# Antibody Fv design against a Synergistales nucleoside phosphorylase

The target was pyrimidine/purine nucleoside phosphorylase from Synergistales.

Target sequence: MSRTIYTAEGERKTLGVMFPGDYEFGTGDREVMEMVAGRTEVLLPGSDAWQTFGPGDTFGIPADSSFKLRVSELMEYVCSYYRD

Starting Fv, numbered sequentially along each chain: VH: QVQLVQSGAEVKKPGSSVKVSCKASGYTFTDYGIHWVRQAPGQGLEWMGWIYPGNGNTQYNEKFKGRVTITADKSTSTAYMELSSLRSEDTAVYYCARAKMGAFYWGQGTTVTVSS VL: DIQMTQSPSSLSASVGDRVTITCKASQNIDNFLAWYQQKPGKAPKSLISSASKLQSGVPSRFSGSGSGTDFTLTISSLQPEDFATYFCQQYYSFTYTFGQGTKVEIK

Here is the predicted structure of the unmutated complex.
Amino acid sequence: MSRTIYTAEGERKTLGVMFPGDYEFGTGDREVMEMVAGRTEVLLPGSDAWQTFGPGDTFGIPADSSFKLRVSELMEYVCSYYRD
Amino acid sequence: QVQLVQSGAEVKKPGSSVKVSCKASGYTFTDYGIHWVRQAPGQGLEWMGWIYPGNGNTQYNEKFKGRVTITADKSTSTAYMELSSLRSEDTAVYYCARAKMGAFYWGQGTTVTVSS
Amino acid sequence: DIQMTQSPSSLSASVGDRVTITCKASQNIDNFLAWYQQKPGKAPKSLISSASKLQSGVPSRFSGSGSGTDFTLTISSLQPEDFATYFCQQYYSFTYTFGQGTKVEIK
């Protein structure tokens, strides 16, 4: 569940909640995920191992790529999109 | 209820191309990846690639890179897999599958026979 | 790519038998492993995800265990409808791979 917003500066962001479970996503623009709450493991492009993230952590995903998540505690997040 | 309905069986000559369709219903098409998997007669399952229909991003098994193209049409909730430069060893049943929470939900399969 | 090796390749068993199928990954995949059942002429059906999580509508006689590199599918009391080929699949990496399959034949 998510909602897209634009800041006063015109920056695109997605605010959302993910329930516990396994997810896979493709990316168009480059993304930066900021964890607000919860706990997740993430497989990022270029990594051969899953990494754990929690509140206050951030991680980036390249444009035209993908990433995978295993959410263990309900995740609240802000995702920012960048055209480079 | 989730359904993935694939196009019908095809008989093709070596060197030609085949395009298999996979029409999805019963869920939000753009939320989940569509994977393509093939199975040659009497053989195991071989992953070919996937698309995330939300943005059209694709990834391919390197074995098929250059011959396979996976696309999606959001307006019809349909994914496509096109395999070019067909050889007799491409004779197989081709499946589409939606991935959700680590589990595949499979279409009925499309038999592609490549013979001279 | 992560290689998935199943054993045995085939087995024969009687109704009521306990059947065990193993799957070995060429590297650690934590518990990112699924099991599928495929009957002749049919698409595969999901049985288990996360190594041990039984999918909806799957009989409780099916169970999965393991983590890391060694995984097991168990059928506690084989039924006539369990005649099928069983596949494991890893979804740890971005490249998805399947075991070669185990054919279960009813005596």

All structures and binding outcomes here were predicted by modeling, not measured.

## 1. Candidate at VH 33 and 57

Logged VH Gly33→Met + VH Asn57→Ala. Predicted affinity for the target: worsened.

VH Met33 added packing against target Glu24, but VH His35 lost its hydrogen bond to that residue. VH Asn57 had bonded to the target Asp64 backbone and packed against Asp64 and Ser65, whereas alanine only grazed Ser65. Either loss may have mattered.

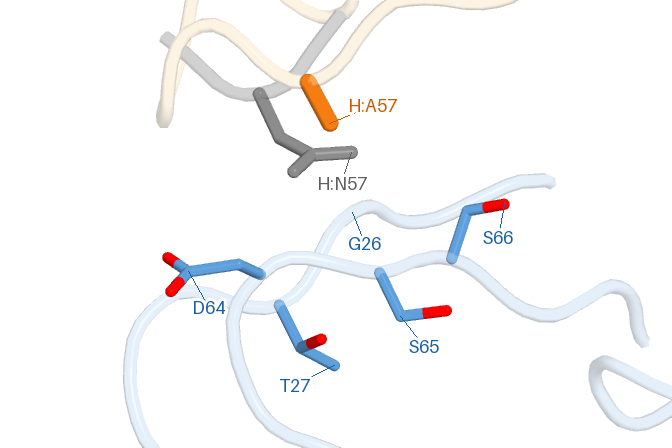
VH Asn57→Ala near target Asp64 and Ser65, with the old side chain gray, the new one orange and target residues blue. These views use one predicted model apiece and draw its polar contacts as dashes; the text follows the consensus of the predictions, so the two can differ.

## 2. Candidate at VL 31 and 91

Our calculations indicated that VL Asn31→Gln + VL Tyr91→Asn strongly disfavored complex formation.

VL Asn31 had hydrogen-bonded to target Arg70, and VL Tyr91 to target Asp22 and, through its backbone, Lys68. The candidate could not be placed reliably, so its new contacts were unknown.

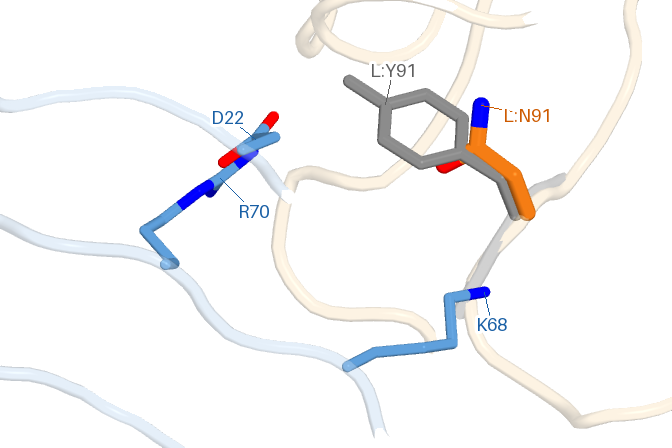
VL Tyr91→Asn overlaid on the parent's pose, with target Asp22, Lys68 and Arg70.

## 3. Candidate at VH 35

VH His35→Lys / the target: predicted unfavorable.

The hydrogen bond to target Glu24 became a salt bridge, while VL Phe94 lost contact with target Pro45. Burying a flexible, charged lysine may have cost more than the ion pair returned.

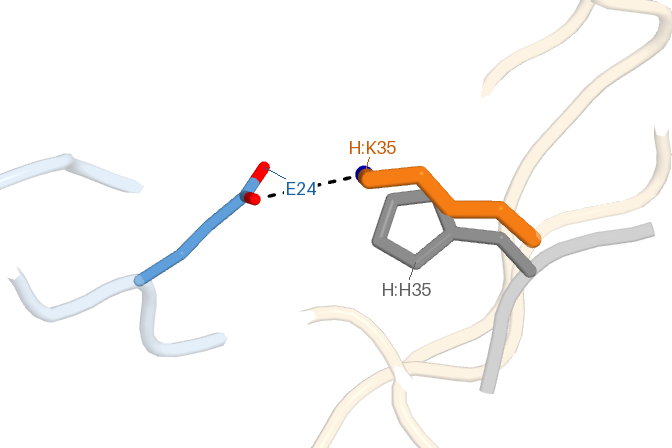
VH His35→Lys beside target Glu24.

## 4. Candidate at VL 93 and 94

Logged VL Ser93→Thr + VL Phe94→Lys. Predicted affinity: much worse.

In CDR-L3, the VL Ser93 backbone had bonded to target Lys68, and VL Phe94 had rested against target Leu43, Leu44, Pro45, Phe67 and Lys68. No dependable pose emerged. A charge on that largely hydrophobic patch was the likelier problem, though it was not tested alone.

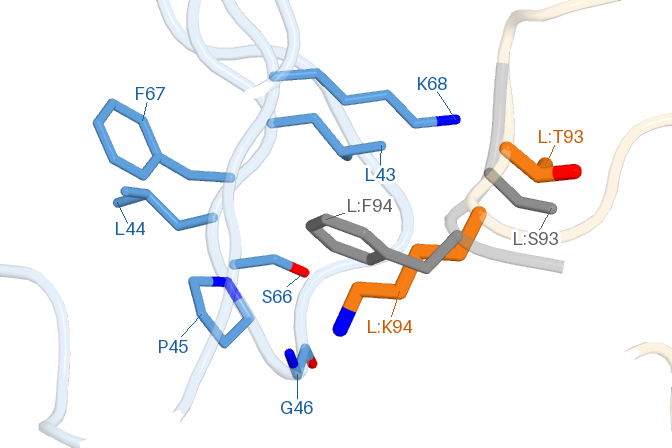
VL Ser93→Thr + VL Phe94→Lys with target Leu43, Pro45, Phe67 and Lys68.

## 5. Candidate at VH 35 and VL 92

Modeling indicated that VH His35→Tyr + VL Tyr92→Met weighed heavily against binding.

VH His35 had bonded to target Glu24, while VL Tyr92 had met target Trp50 with both packing and a backbone hydrogen bond. The new pose was uncertain, leaving crowding near Glu24 and lost aromatic contact as possible causes.

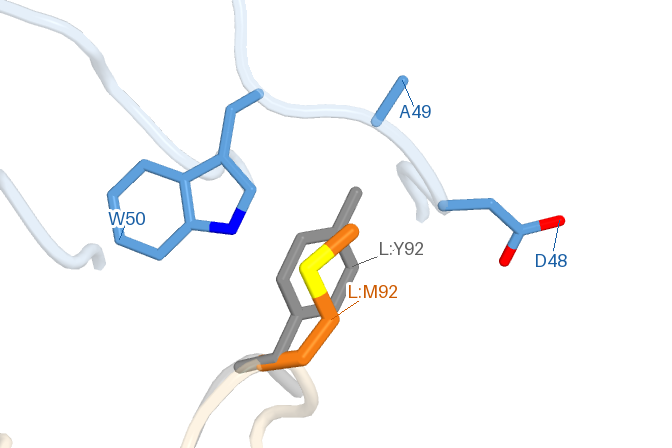
VL Tyr92→Met near target Trp50.

## 6. Candidate at VH 52 and 102

VH Tyr52→Lys + VH Gly102→Leu / the target: predicted highly unfavorable.

VH Tyr52 had lain against target Phe25 and Gly26, and VH Gly102 had just reached target Asp22. The model found no convincing arrangement. Lysine may have replaced the flat ring poorly, or leucine may have crowded CDR-H3.

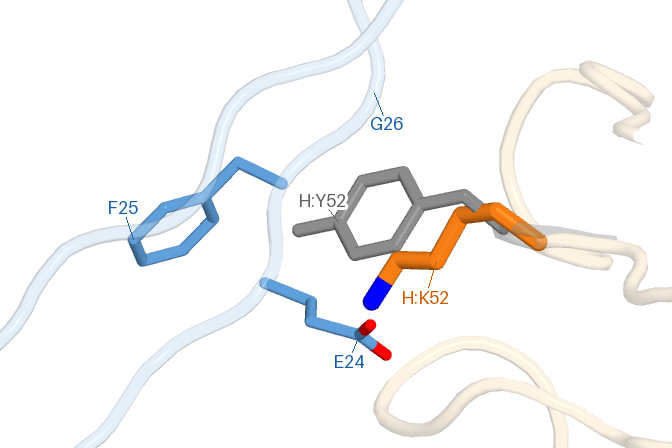
VH Tyr52→Lys beside target Glu24, Phe25 and Gly26.

## 7. Candidate at VH 102 and VL 50

Logged VH Gly102→Lys + VL Ser50→Thr. Predicted affinity: sharply reduced.

Lysine might have complemented nearby target Asp22, and threonine retained the hydroxyl with which VL Ser50 had bonded to target Arg70. Yet no trustworthy pose resulted. Both replacements of VH Gly102 so far hinted at limited room, although each had a partner substitution.

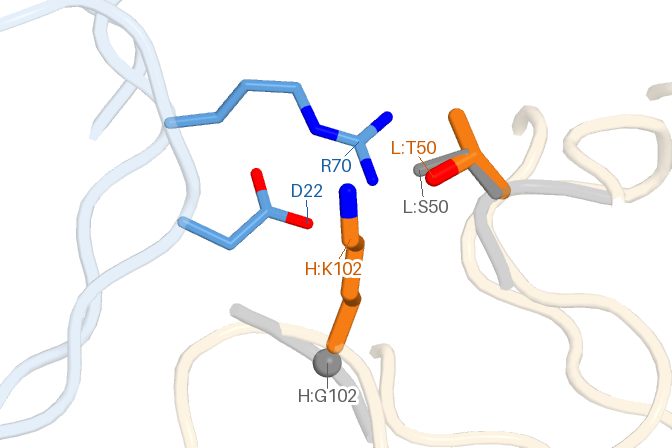
VH Gly102→Lys + VL Ser50→Thr with target Asp22 and Arg70.

## 8. Candidate at VH 55 and VL 91

Our calculations indicated that VH Asn55→Ser + VL Tyr91→Trp was roughly neutral toward complex formation.

VH Ser55 preserved the hydrogen bond to the target Gly26 backbone and shifted its packing from Gly26 to Thr27. VL Trp91 kept the backbone bond to target Lys68 but dropped the bond to Asp22, which therefore seemed dispensable. The starting Fv remained the parent sequence.

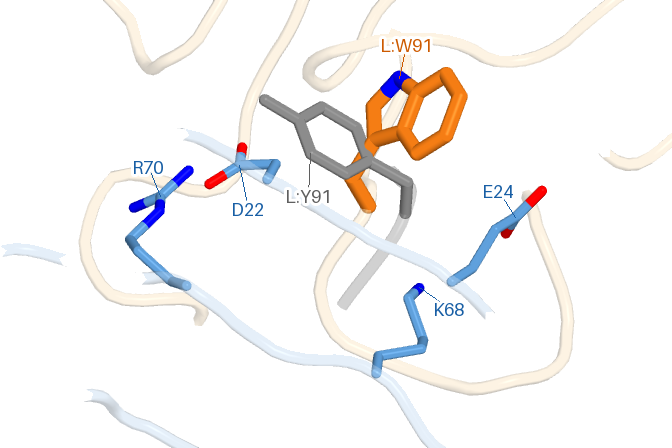
VL Tyr91→Trp among target Asp22, Glu24, Lys68 and Arg70.

## 9. Candidate at VH 57

VH Asn57→Ser / the target: predicted favorable.

This CDR-H2 residue traded its bond to the target Asp64 backbone for one to the Ser65 backbone, and packed against Gly26. VH Trp50 gained contact with target Phe25, while VH Gln59 lost its bond to target Ser66. A short side chain that could still hydrogen-bond, unlike the earlier alanine, apparently suited this spot. The candidate became the parent sequence.

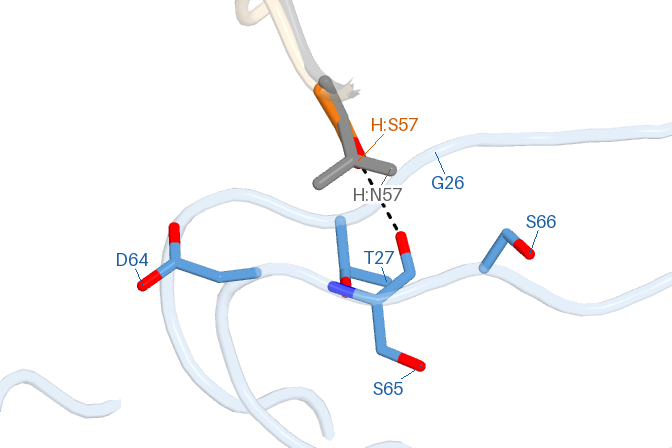
VH Asn57→Ser near target Gly26, Asp64 and Ser65.

## 10. Candidate at VL 96

Logged VL Tyr96→Gln. Predicted affinity: greatly worsened.

VL Tyr96 had hydrogen-bonded to both target Glu24 and Lys68, but glutamine only brushed Lys68. Polarity alone seemed insufficient: tyrosine's rigid ring probably held its hydroxyl within reach of both charges.

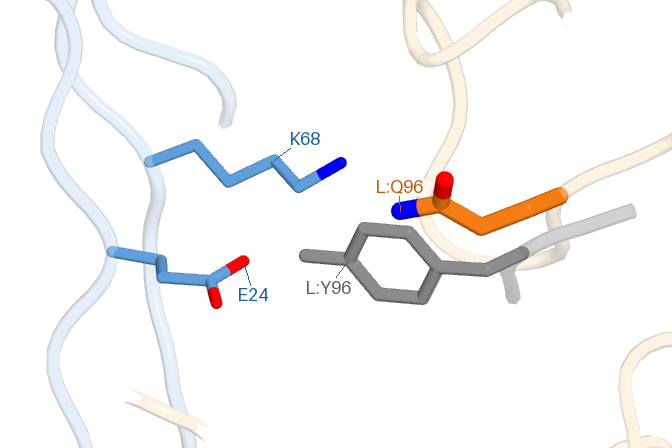
VL Tyr96→Gln with target Glu24 and Lys68.

## 11. Candidate at VH 52 and VL 91

Our calculations indicated that VH Tyr52→Ser + VL Tyr91→Arg strongly disfavored binding.

VH Ser52 exchanged packing against target Phe25 and Gly26 for a bond to the Gly26 backbone. VL Arg91 formed a salt bridge with target Glu24 but gave up the bonds to Asp22 and Lys68, and VH Met101 lost its packing against target Asp22 and Tyr23. The new polar contacts apparently could not make up for the two lost rings.

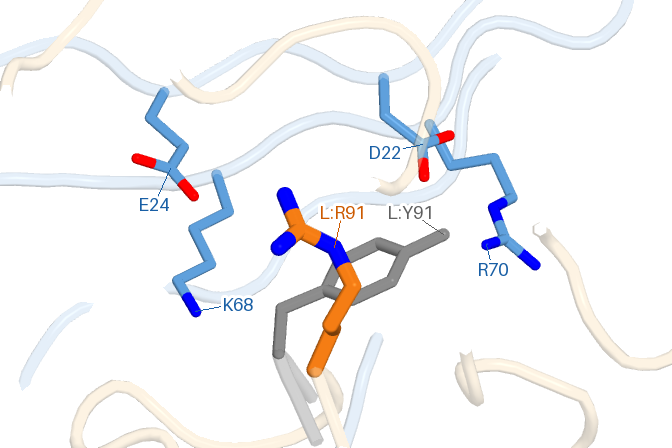
VL Tyr91→Arg among target Asp22, Glu24, Lys68 and Arg70.

## 12. Candidate at VH 50 and VL 30

VH Trp50→Val + VL Asp30→Glu / the target: predicted favorable.

VH Trp50 had packed against target Glu24 and Phe25, whereas valine scarcely reached Glu24. However, VH Tyr52 gained packing against target Glu24 and Ser66, and VH Gln59 recovered its Ser66 bond, though VH Ser57 lost its Gly26 packing. VL Glu30 still placed a negative charge near target Glu41. Removing bulk may have let neighbors settle, but neither substitution was isolated. Both entered the parent sequence.

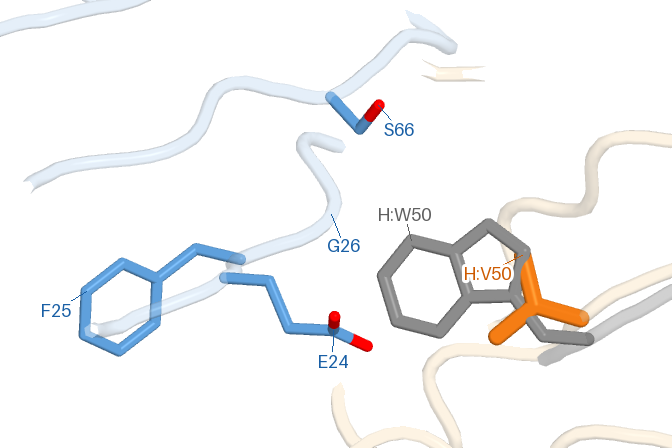
VH Trp50→Val with target Glu24, Phe25 and Ser66.

## 13. Candidate at VL 91 and 96

Logged VL Tyr91→His + VL Tyr96→Gly. Predicted affinity: far lower.

VL His91 retained the backbone bond to target Lys68 but lost the parent's bonds to Asp22 and Arg70. VL Gly96 made no stable contact. Given candidate 10, removing the tyrosine that linked target Glu24 and Lys68 could have explained the drop by itself.

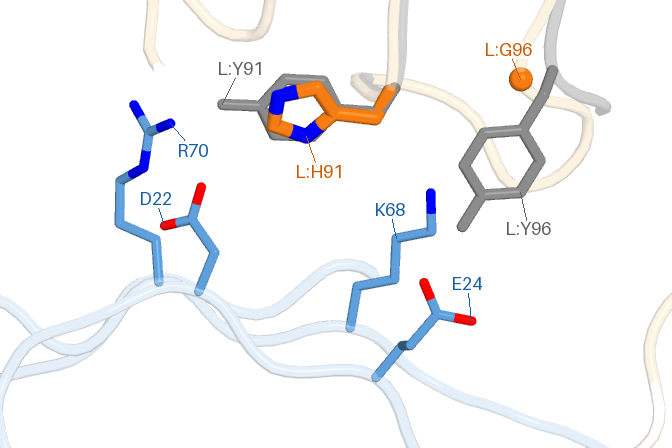
VL Tyr91→His + VL Tyr96→Gly with target Asp22, Glu24, Lys68 and Arg70.

## 14. Candidate at VH 52 and 55

Modeling indicated that VH Tyr52→Phe + VH Asn55→Pro favored complex formation.

VH Phe52 lost the tyrosine's hydrogen bond to target Glu24 but kept its packing against Glu24, Phe25, Gly26 and Ser66. VH Pro55 stayed against target Gly26 and Thr27, giving up the Gly26 backbone bond and Gly28 contact. VH Ser57 gained a bond to the target Thr27 backbone, while VL Tyr91 lost its bond to target Arg70. The contacts did not clearly explain the gain, although proline may have stiffened CDR-H2. The pair was carried into the parent sequence.

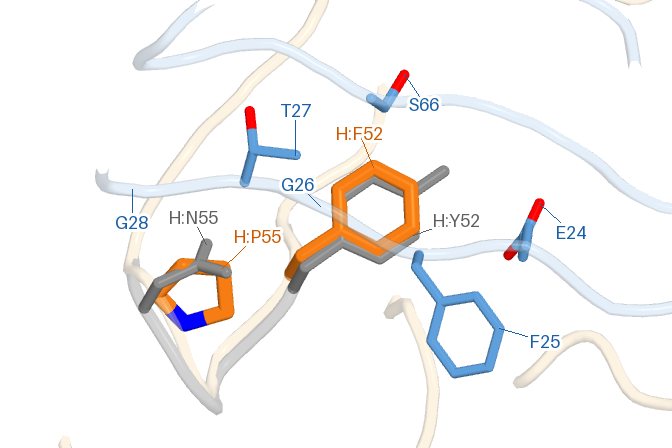
VH Tyr52→Phe + VH Asn55→Pro along target Glu24 to Gly28 and Ser66.

## 15. Candidate at VL 92 and 94

VL Tyr92→Gly + VL Phe94→Asp / the target: predicted strongly unfavorable.

VL Gly92 kept the backbone bond to target Trp50 but no longer packed against it. VL Asp94 bonded to the target Gly46 backbone, abandoning the patch around Leu43 and Phe67. Losing both aromatic surfaces probably outweighed that bond.

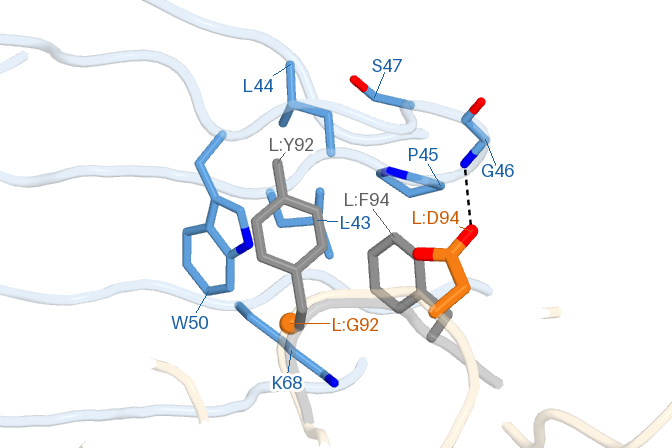
VL Tyr92→Gly + VL Phe94→Asp with target Leu43, Pro45, Gly46 and Trp50.

## Final design and target preferences

Candidate 14 was the best overall, with a confidently modeled interface and far better predicted binding than the start. It carried VH Trp50→Val + VH Tyr52→Phe + VH Asn55→Pro + VH Asn57→Ser + VL Asp30→Glu.

Final Fv: VH: QVQLVQSGAEVKKPGSSVKVSCKASGYTFTDYGIHWVRQAPGQGLEWMGVIFPGPGSTQYNEKFKGRVTITADKSTSTAYMELSSLRSEDTAVYYCARAKMGAFYWGQGTTVTVSS VL: DIQMTQSPSSLSASVGDRVTITCKASQNIENFLAWYQQKPGKAPKSLISSASKLQSGVPSRFSGSGSGTDFTLTISSLQPEDFATYFCQQYYSFTYTFGQGTKVEIK

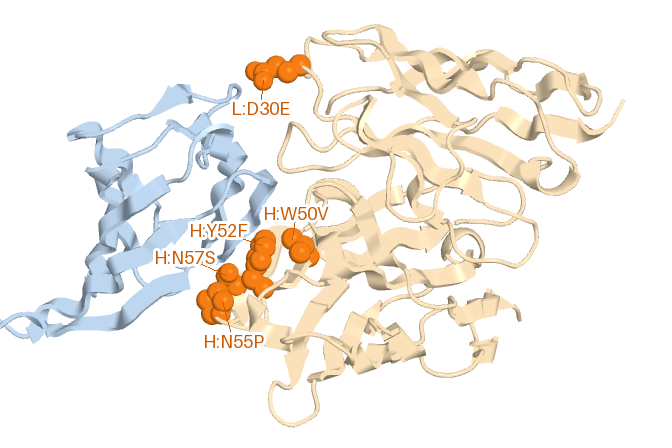
The final complex, with the target pale blue, the Fv pale orange and side chains differing from the start as orange spheres.

The predictions favored an aromatic CDR-L3: VL Phe94 on the target's Leu43–Pro45 and Phe67 patch, VL Tyr92 against target Trp50, and a large ring at VL 91. The clearest single requirement was VL Tyr96, linking target Glu24 and Lys68. Neutral polar groups held other anchors: VH His35 at target Glu24, VL Asn31 and VL Ser50 at target Arg70, and the VL 91 and 93 backbones at target Lys68.

Along target Glu24–Thr27 and Asp64–Ser66, the models preferred a ring at VH 52 and serine at VH 57, with VH Gln59 bonding to Ser66. VH Val50 and VH Pro55 also fitted, though each arrived with a partner substitution.

The predictions argued against trading interface rings for charged or small polar residues, adding salt bridges to target Glu24 from VH 35 or VL 91 and, more tentatively, enlarging VH Gly102.